Substitutions in an antibody Fv against sulfur carrier protein ThiS

The target is sulfur carrier protein ThiS from a Nitrospinota bacterium: MKIMVNGEKKMIADGATIKKMLGEIFKSETGHMAVAVNLNFVPRSEYEAFALKEGDDVEVVSPQAGG

The starting Fv, with heavy (HC) and light (LC) chains each numbered sequentially: VH: QVQLQESGPGLVKPSETLSLTCTVSGGSVLGIGYYLGWIRQPPGKGLEWIGSIFPTLSTHYNPSLKSRVTISVDTSKNQFSLKMNSMTAADTAVYYCARRDYDDYYSGGRGQGPYFAYWGQGTLVTVSS VL: QSALTQPPSVSGAPGQRVAISCTGSSANIGADQEVHWYQQLPRTAPKLLIYGNSNRPSGVPDRFSGSQSGTSASLVITGLQPEDEADYFCQSYDTSLKALVFGTGTKVTVL

This is the structural model for those sequences.
């Protein structure tokens, strides 16, 4: 399925959760993150259960590099 | 205490480009769980969301305005900005900058939706010949 | 054509209860999108009053309460006071428009 991640189109497995999406796209950046889906921030405790949908607009915000 | 302050011209001629800047003090313009927005209010009327920008620099715009709006961040000045092309009299409004904060570490997931906790005082922009 | 509709005005005497409706649709409030409320005193910027349907920020009196049901939301003010005379706006996200949407606004008059 097609979603937007940080303004870029990405293809992910149908029915993928936030946790699965993070593992597929952000596997080299596993630190603390904030994730918003359609401008709604999702608590980290819900990442495993939150199923993404076709056309979702996802923002993944990580700590600033260089600190 | 975080404070936001709009700055820019109060008068713009029809067809010209509006440029506004929001200066953030008492905190950083960027941060995990922030997003920054511009909202306007025509005199005596309701609020209209113009657009928002995330710390990733990814932008989201009101579809009715998207073709003529640009939002950007200048971290060196701790500011974010609005440009709006092709101004008309219908664009006369008070323009607000605003910031949403999110911290799920202590919030327990309360208030996940896109709302604005901090607002600037607003700046009136009049479009007139 | 507003995605969120509010009554233009409501009024009450000091100490009374007023309620402000925010009527949305299946594309916003009915799509599990949270409702937030703002108070705008005359000639001032909006101030966050309620977020996430029913949560009060620090400093907001408990006489303000929010609720959501179906495609609509409500802000209730109990013990109405003169300083509550203001405009009130609901706000949500519309999944069809992919936009933040504000309600039409309600003027509260204290008699």
């Amino acid at each position: 399925m097609k979603i937007m991640v940080n303004g870029e189109k990405k293809m992910i497995a149908d029915g993928a959760t936030i946790k699965k999406m993070l593992g597929e796209i952000f596997k080299s950046e596993t630190g603390h993150m904030a994730v918003a889906v359609n401008l709604n921030f999702v608590p980290r405790s819900e990442y495993e259960a939150f199923a993404l949908k076709e056309g979702d607009d996802v923002e993944v915000v990580s700590p600033q590099a260089g600190g | 205490q975080v404070q936001l302050q709009e700055s820019g011209p109060g008068l713009v001629k029809p067809s010209e480009t509006l440029s506004l800047t929001c200066t953030v003090s008492g905190g950083s313009v960027l941060g995990i769980g922030y997003y920054l927005g511009w909202i306007r209010q025509p005199p005596g009327k309701g609020l209209e969301w113009i657009g928002s920008i995330f710390p990733t620099l990814s932008t989201h715009y009101n579809p009715s305005l998207k073709s003529r709006v640009t939002i950007s961040v200048d971290t060196s000045k701790n500011q974010f900005s609005l440009k709006m092309n092709s101004m008309t009299a219908a664009d006369t409004a008070v323009y607000y900058c605003a910031r949403r904060d999110y911290d799920d570490y202590y919030s327990g997931g309360r208030g996940q939706g896109p709302y604005f906790a901090y607002w600037g005082q607003g700046t009136l922009v009049t479009v007139s010949s | 054509q507003s995605a969120l509709t509010q009554p233009p005005s409501v009024s009450g005497a000091p100490g009374q209860r007023v309620a402000i409706s925010c009527t949305g649709s299946s594309a916003n409030i009915g799509a599990d999108q949270e409702v937030h409320w703002y108070q705008q005193l005359p000639r001032t910027a909006p101030k966050l009053l309620i977020y996430g349907n029913s949560n009060r920020p620090s400093g907001v009196p408990d006489r303000f309460s929010g609720s959501q049901s179906g495609t609509s939301a409500s802000l209730v003010i109990t013990g109405l006071q003169p300083e509550d005379e203001a405009d009130y706006f609901c706000q949500s996200y519309d999944t069809s428009l992919k936009a933040l949407v504000f309600g039409t606004g309600t003027k509260v008059t204290v008699l």

Structures and binding changes alike are computed predictions, not laboratory measurements.

The first variant combines HC I32P, Y34F and Y102R. HC I32 lies against target A34, V61, S62 and P63, while HC Y102 rests on target F41 and HC Y34 grazes it. With these substitutions in place, predicted binding is weaker than for the starting design, which remains the incumbent. No reliable pose emerges. Proline may distort CDR-H1, or arginine may be a poor partner for the phenyl ring, but their effects cannot be separated.

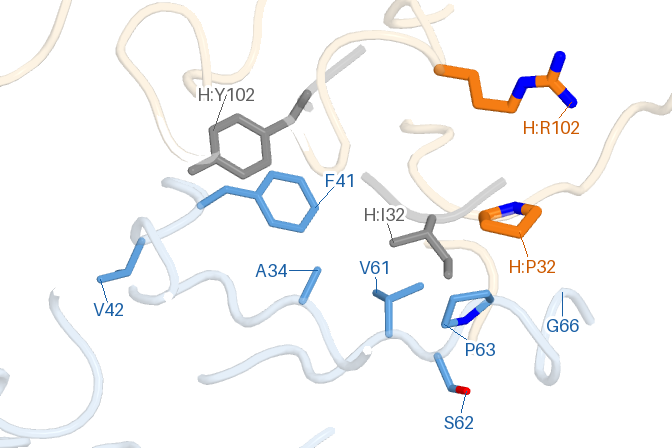
HC I32P and Y102R near target A34, F41 and V61, with old side chains gray, new ones orange and target residues blue. These views use one predicted model apiece and draw its polar contacts as dashes; the discussion ignores those that don't recur across predictions.

Next come HC L30F, F54Q and P114L. HC L30 has no steady contact, HC F54 sits against target A36, L39, F41 and E59, and HC P114 touches target L39. The modelled hold on the target loosens, and the binder's placement is uncertain. A polar amide on a largely hydrophobic patch is one plausible cause.

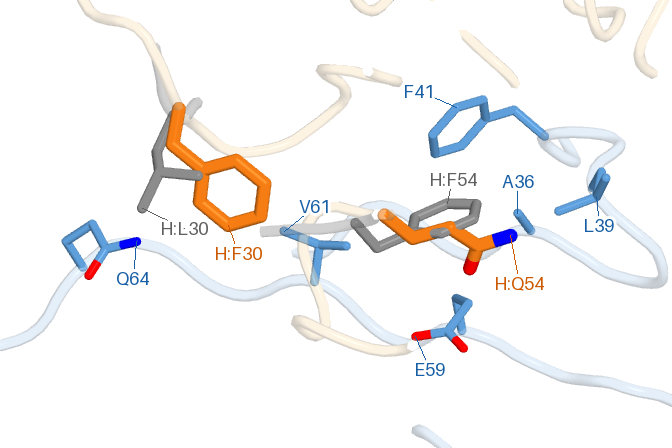
HC F54Q and L30F, overlaid on the incumbent's pose, with target A36, L39, F41 and Q64.

HC I32Y, F54R and P55G change the residues covering target A34 and V61 to P63, the patch around target L39, and target V61, respectively. The predicted outcome is a loss of affinity, without a dependable pose. Burying arginine's charge could be costly, as could the flexibility that glycine adds to CDR-H2.

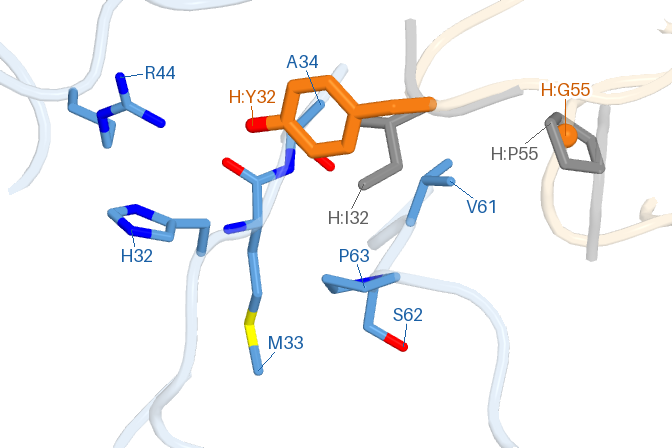
HC I32Y and P55G, overlaid on the incumbent's pose, near target A34, V61 and P63.

HC F54H and Y102D replace two aromatic residues that both touch target F41. Binding is predicted to be weaker than for the incumbent. The new contacts cannot be trusted, but both replacements are more polar and probably cover this nonpolar surface less well.

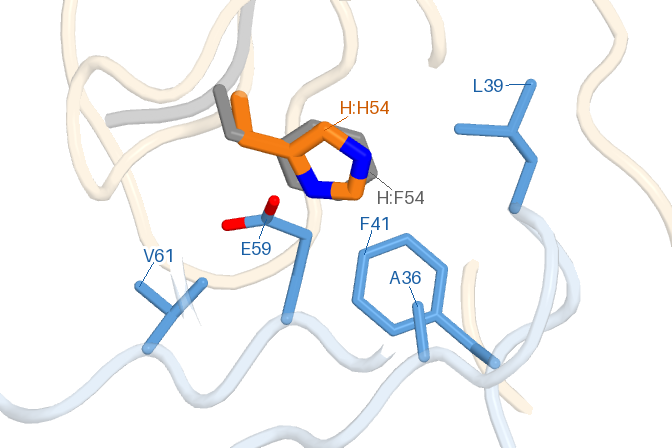
HC F54H, overlaid on the incumbent's pose, among target A36, L39, F41 and E59.

Another variant joins HC F54R with G33A and T56I. Besides the ring on the hydrophobic patch, this changes HC G33, which brushes target A34 and F41, and HC T56, which touches target N6 and V61 and hydrogen-bonds to target E59. The computed hold loosens, and no pose is convincing. Isoleucine cannot supply threonine's hydrogen bond, which may add to the cost of losing the ring.

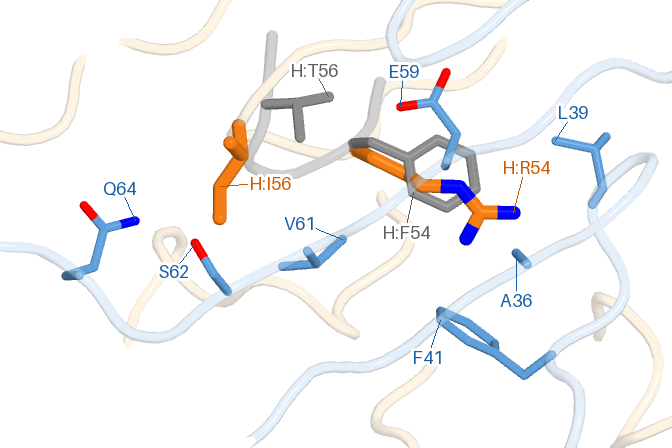
HC F54R and T56I, overlaid on the incumbent's pose, near target L39, F41, E59 and V61.

HC I32Q and S58T come together. The isoleucine lies on target A34 and V61 to P63, and the serine touches target N6 and hydrogen-bonds to target E59. The prediction is a gain of affinity, and this variant becomes the incumbent. HC Q32 keeps the packing and adds hydrogen bonds to the backbone of target H32 and V61. HC T58 keeps the bond to target E59 and now leans on that residue instead of N6, while HC L30 reaches target G66. An amide that satisfies exposed backbone groups is a likely benefit, though neither substitution is tested alone.

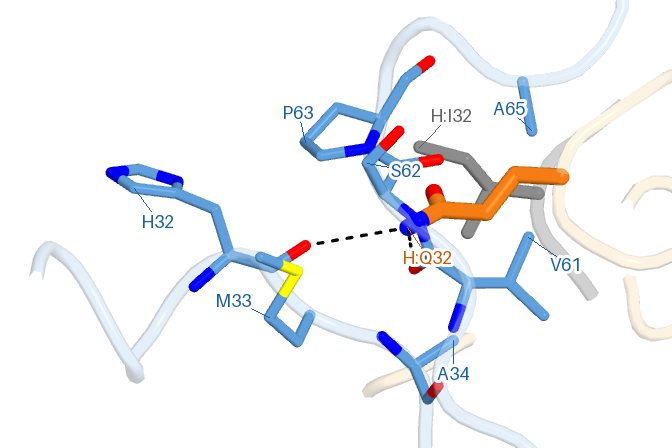
HC I32Q beside target H32, A34, V61, S62 and P63.

HC F54I alone replaces the ring that meets target A36, L39, F41 and E59. With it in place, predicted binding is far weaker than for the incumbent, and the complex has no reliable geometry. Since isoleucine is also hydrophobic, the patch seems to need the breadth and flatness of phenylalanine.

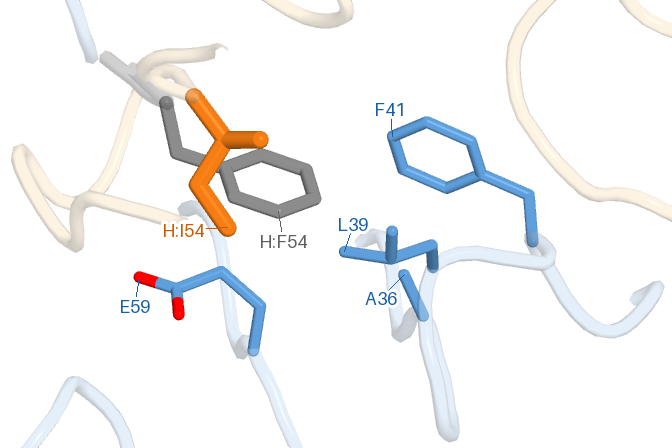
HC F54I, overlaid on the incumbent's pose, with target A36, L39, F41 and E59.

LC Y93T shortens a CDR-L3 side chain that rests on target L39. The modelled hold tightens, and the substitution is carried forward. LC T93 only skims target L39, so the contacts do not explain the gain. A smaller residue may ease crowding among the neighbouring loops.

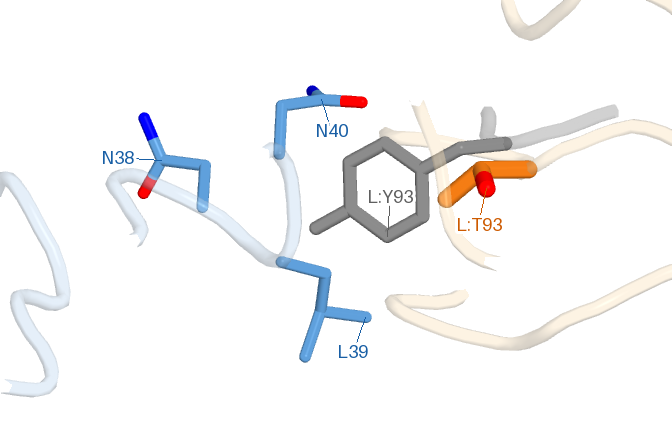
LC Y93T next to target N38, L39 and N40.

HC G111A adds a methyl group at a CDR-H3 position with no steady target contact. The predicted outcome is a loss of affinity, and the incumbent stays. The alanine makes no steady contact either, but HC Q32 loses a hydrogen bond that it makes to target R44 in the incumbent, and HC D104 no longer rests on target P43. The effect looks indirect, perhaps a change of loop shape in this sequence context.

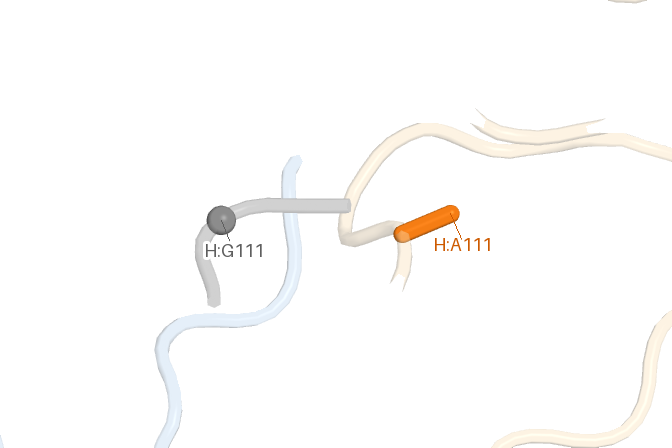
HC G111A, with the earlier binder overlaid on the new pose and no target residue close enough to draw.

HC F54L, R110L and P114A follow. HC F54 and P114 both touch target L39, whereas HC R110 has no lasting contact. The computed hold loosens greatly, leaving no trustworthy pose. Thinner packing around target L39 is a reasonable suspect.

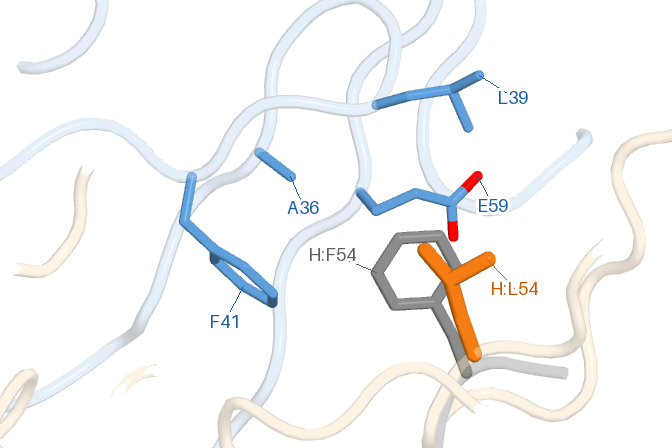
HC F54L facing target A36, L39, F41 and E59.

HC H60Y changes a CDR-H2 residue that, in the incumbent, touches only target L39. With it in place, predicted binding is stronger, and the variant takes over as incumbent. HC Y60 spans target L39, D57 and E59 and hydrogen-bonds to E59. LC K98 also gains a salt bridge with target D57 and a hydrogen bond to the backbone of target G55. Tyrosine probably suits this boundary because its ring covers the leucine while its hydroxyl reaches the acidic edge.

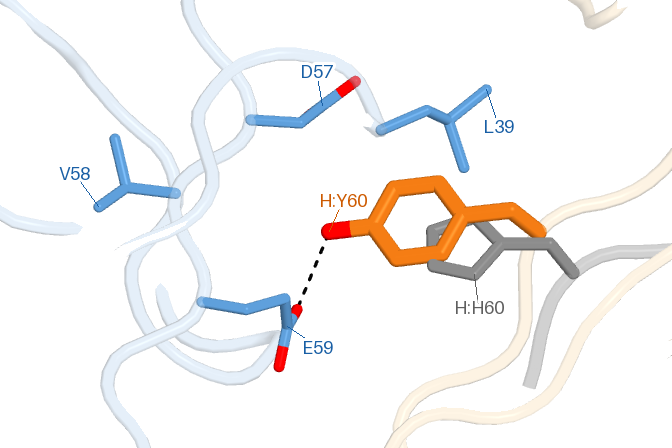
HC H60Y alongside target L39, D57 and E59.

HC F54L now appears alone, again replacing the ring on target A36, L39, F41 and E59. The prediction is a large loss of affinity. HC L54 retains only target F41, HC Y60 loses its contact with target D57 and its bond to target E59, and HC L30 leaves target G66. Leucine apparently cannot fill the site, and the ring may also help to seat its neighbours.

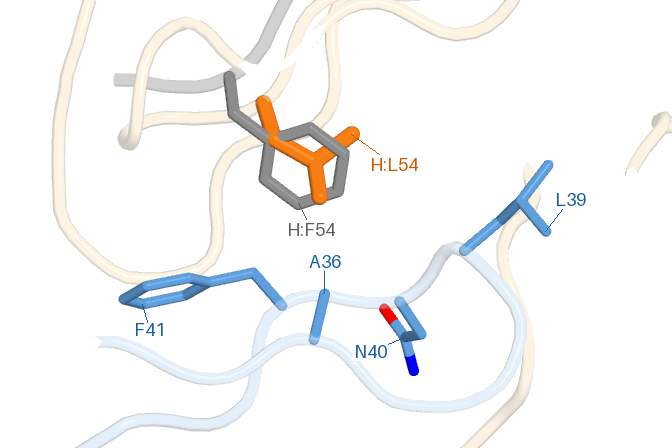
HC F54L, with the earlier binder overlaid on the new pose, near target A36, L39 and F41.

HC Y35L and G108P are combined with a repeat of HC G111A. HC Y35 touches target L39 and F41 and hydrogen-bonds to the L39 backbone, while neither glycine has a steady contact. The modelled hold tightens, and all three substitutions pass into the incumbent. None of the new residues steadily touches the target, but the backbone of HC G113 gains a hydrogen bond to target N40. CDR-H3 may settle into a more favorable shape. No single substitution can be credited, and HC G111A, unfavorable alone, may be either helped or outweighed by its companions.

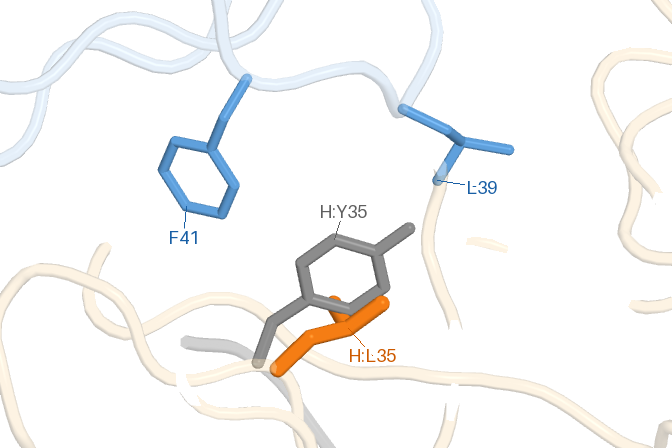
HC Y35L near target L39 and F41.

The next variant carries HC G31V, T56L and R100N. HC G31 grazes target A65 and G66, HC R100 grazes target F41, and HC T56 touches target N6 and hydrogen-bonds to target E59. The predicted outcome is a large loss of affinity. The pose shifts, and none of the new residues holds a contact. LC T95 picks up target N38, but HC Q32 loses target A34 and its bonds to the backbone of target H32 and V61. Loss of the threonine hydroxyl or added bulk in CDR-H1 could underlie the shift.

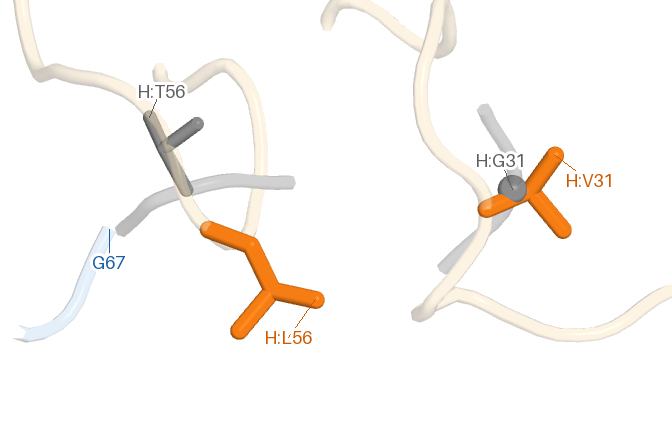
HC T56L and G31V, with the earlier binder overlaid on the new pose and target G67 drawn.

HC L30I and Y102F alter a leucine that brushes target A65 and G66 and a tyrosine that rests on target F41. With both in place, predicted binding is far weaker than for the incumbent. HC I30 meets target G66 and HC P114 gains target N40, but HC F102 has no steady contact. HC D104 loses target P43 and its bond to the target R44 backbone, and HC Q112 stops packing against target F41. The tyrosine hydroxyl may help to organize CDR-H3, although this pair does not isolate it.

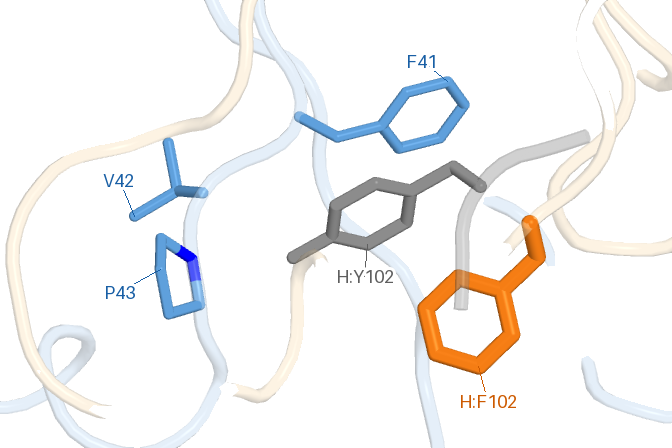
HC Y102F near target F41, V42 and P43.

The best design overall carries HC I32Q, Y35L, S58T, H60Y, G108P and G111A with LC Y93T. It is predicted to bind far better than the start, through a confidently modelled interface.

Its sequence is: VH: QVQLQESGPGLVKPSETLSLTCTVSGGSVLGQGYLLGWIRQPPGKGLEWIGSIFPTLTTYYNPSLKSRVTISVDTSKNQFSLKMNSMTAADTAVYYCARRDYDDYYSPGRAQGPYFAYWGQGTLVTVSS VL: QSALTQPPSVSGAPGQRVAISCTGSSANIGADQEVHWYQQLPRTAPKLLIYGNSNRPSGVPDRFSGSQSGTSASLVITGLQPEDEADYFCQSTDTSLKALVFGTGTKVTVL

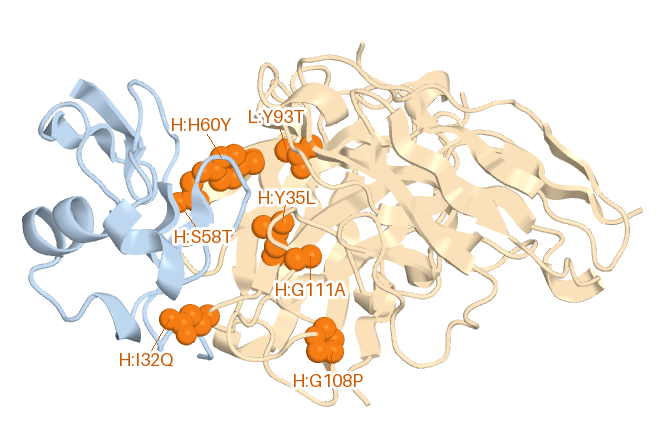
The final complex, with the target pale blue, the binder pale orange and side chains that differ from the start as orange spheres.

The predictions favor a binder that covers the hydrophobic patch of target A36, L39 and F41 and pairs with the polar groups around it. Phenylalanine at HC 54 is the clearest preference, with HC Y102 on target F41, HC P114 on target L39 and HC P55 on target V61 nearby. At the acidic edge, the favored design offers target E59 hydroxyl-bearing residues at HC 56, 58 and 60, and meets target D57 with LC K98. Exposed target backbone is matched by polar partners: HC Q32 for target H32 and V61, the HC Q112 backbone for target F41, and HC D104 for target R44, with which it also forms a salt bridge. LC Q33 and the HC G113 backbone engage target N40.

The predictions also prefer threonine to tyrosine at LC 93, and favor HC L35, P108 and A111 as a set. They argue against aliphatic replacements for HC F54 and against HC G111A alone. On the less direct evidence of combined substitutions, they also discourage polar or charged residues at HC 54, nonpolar residues at HC 56, and replacing HC Y102.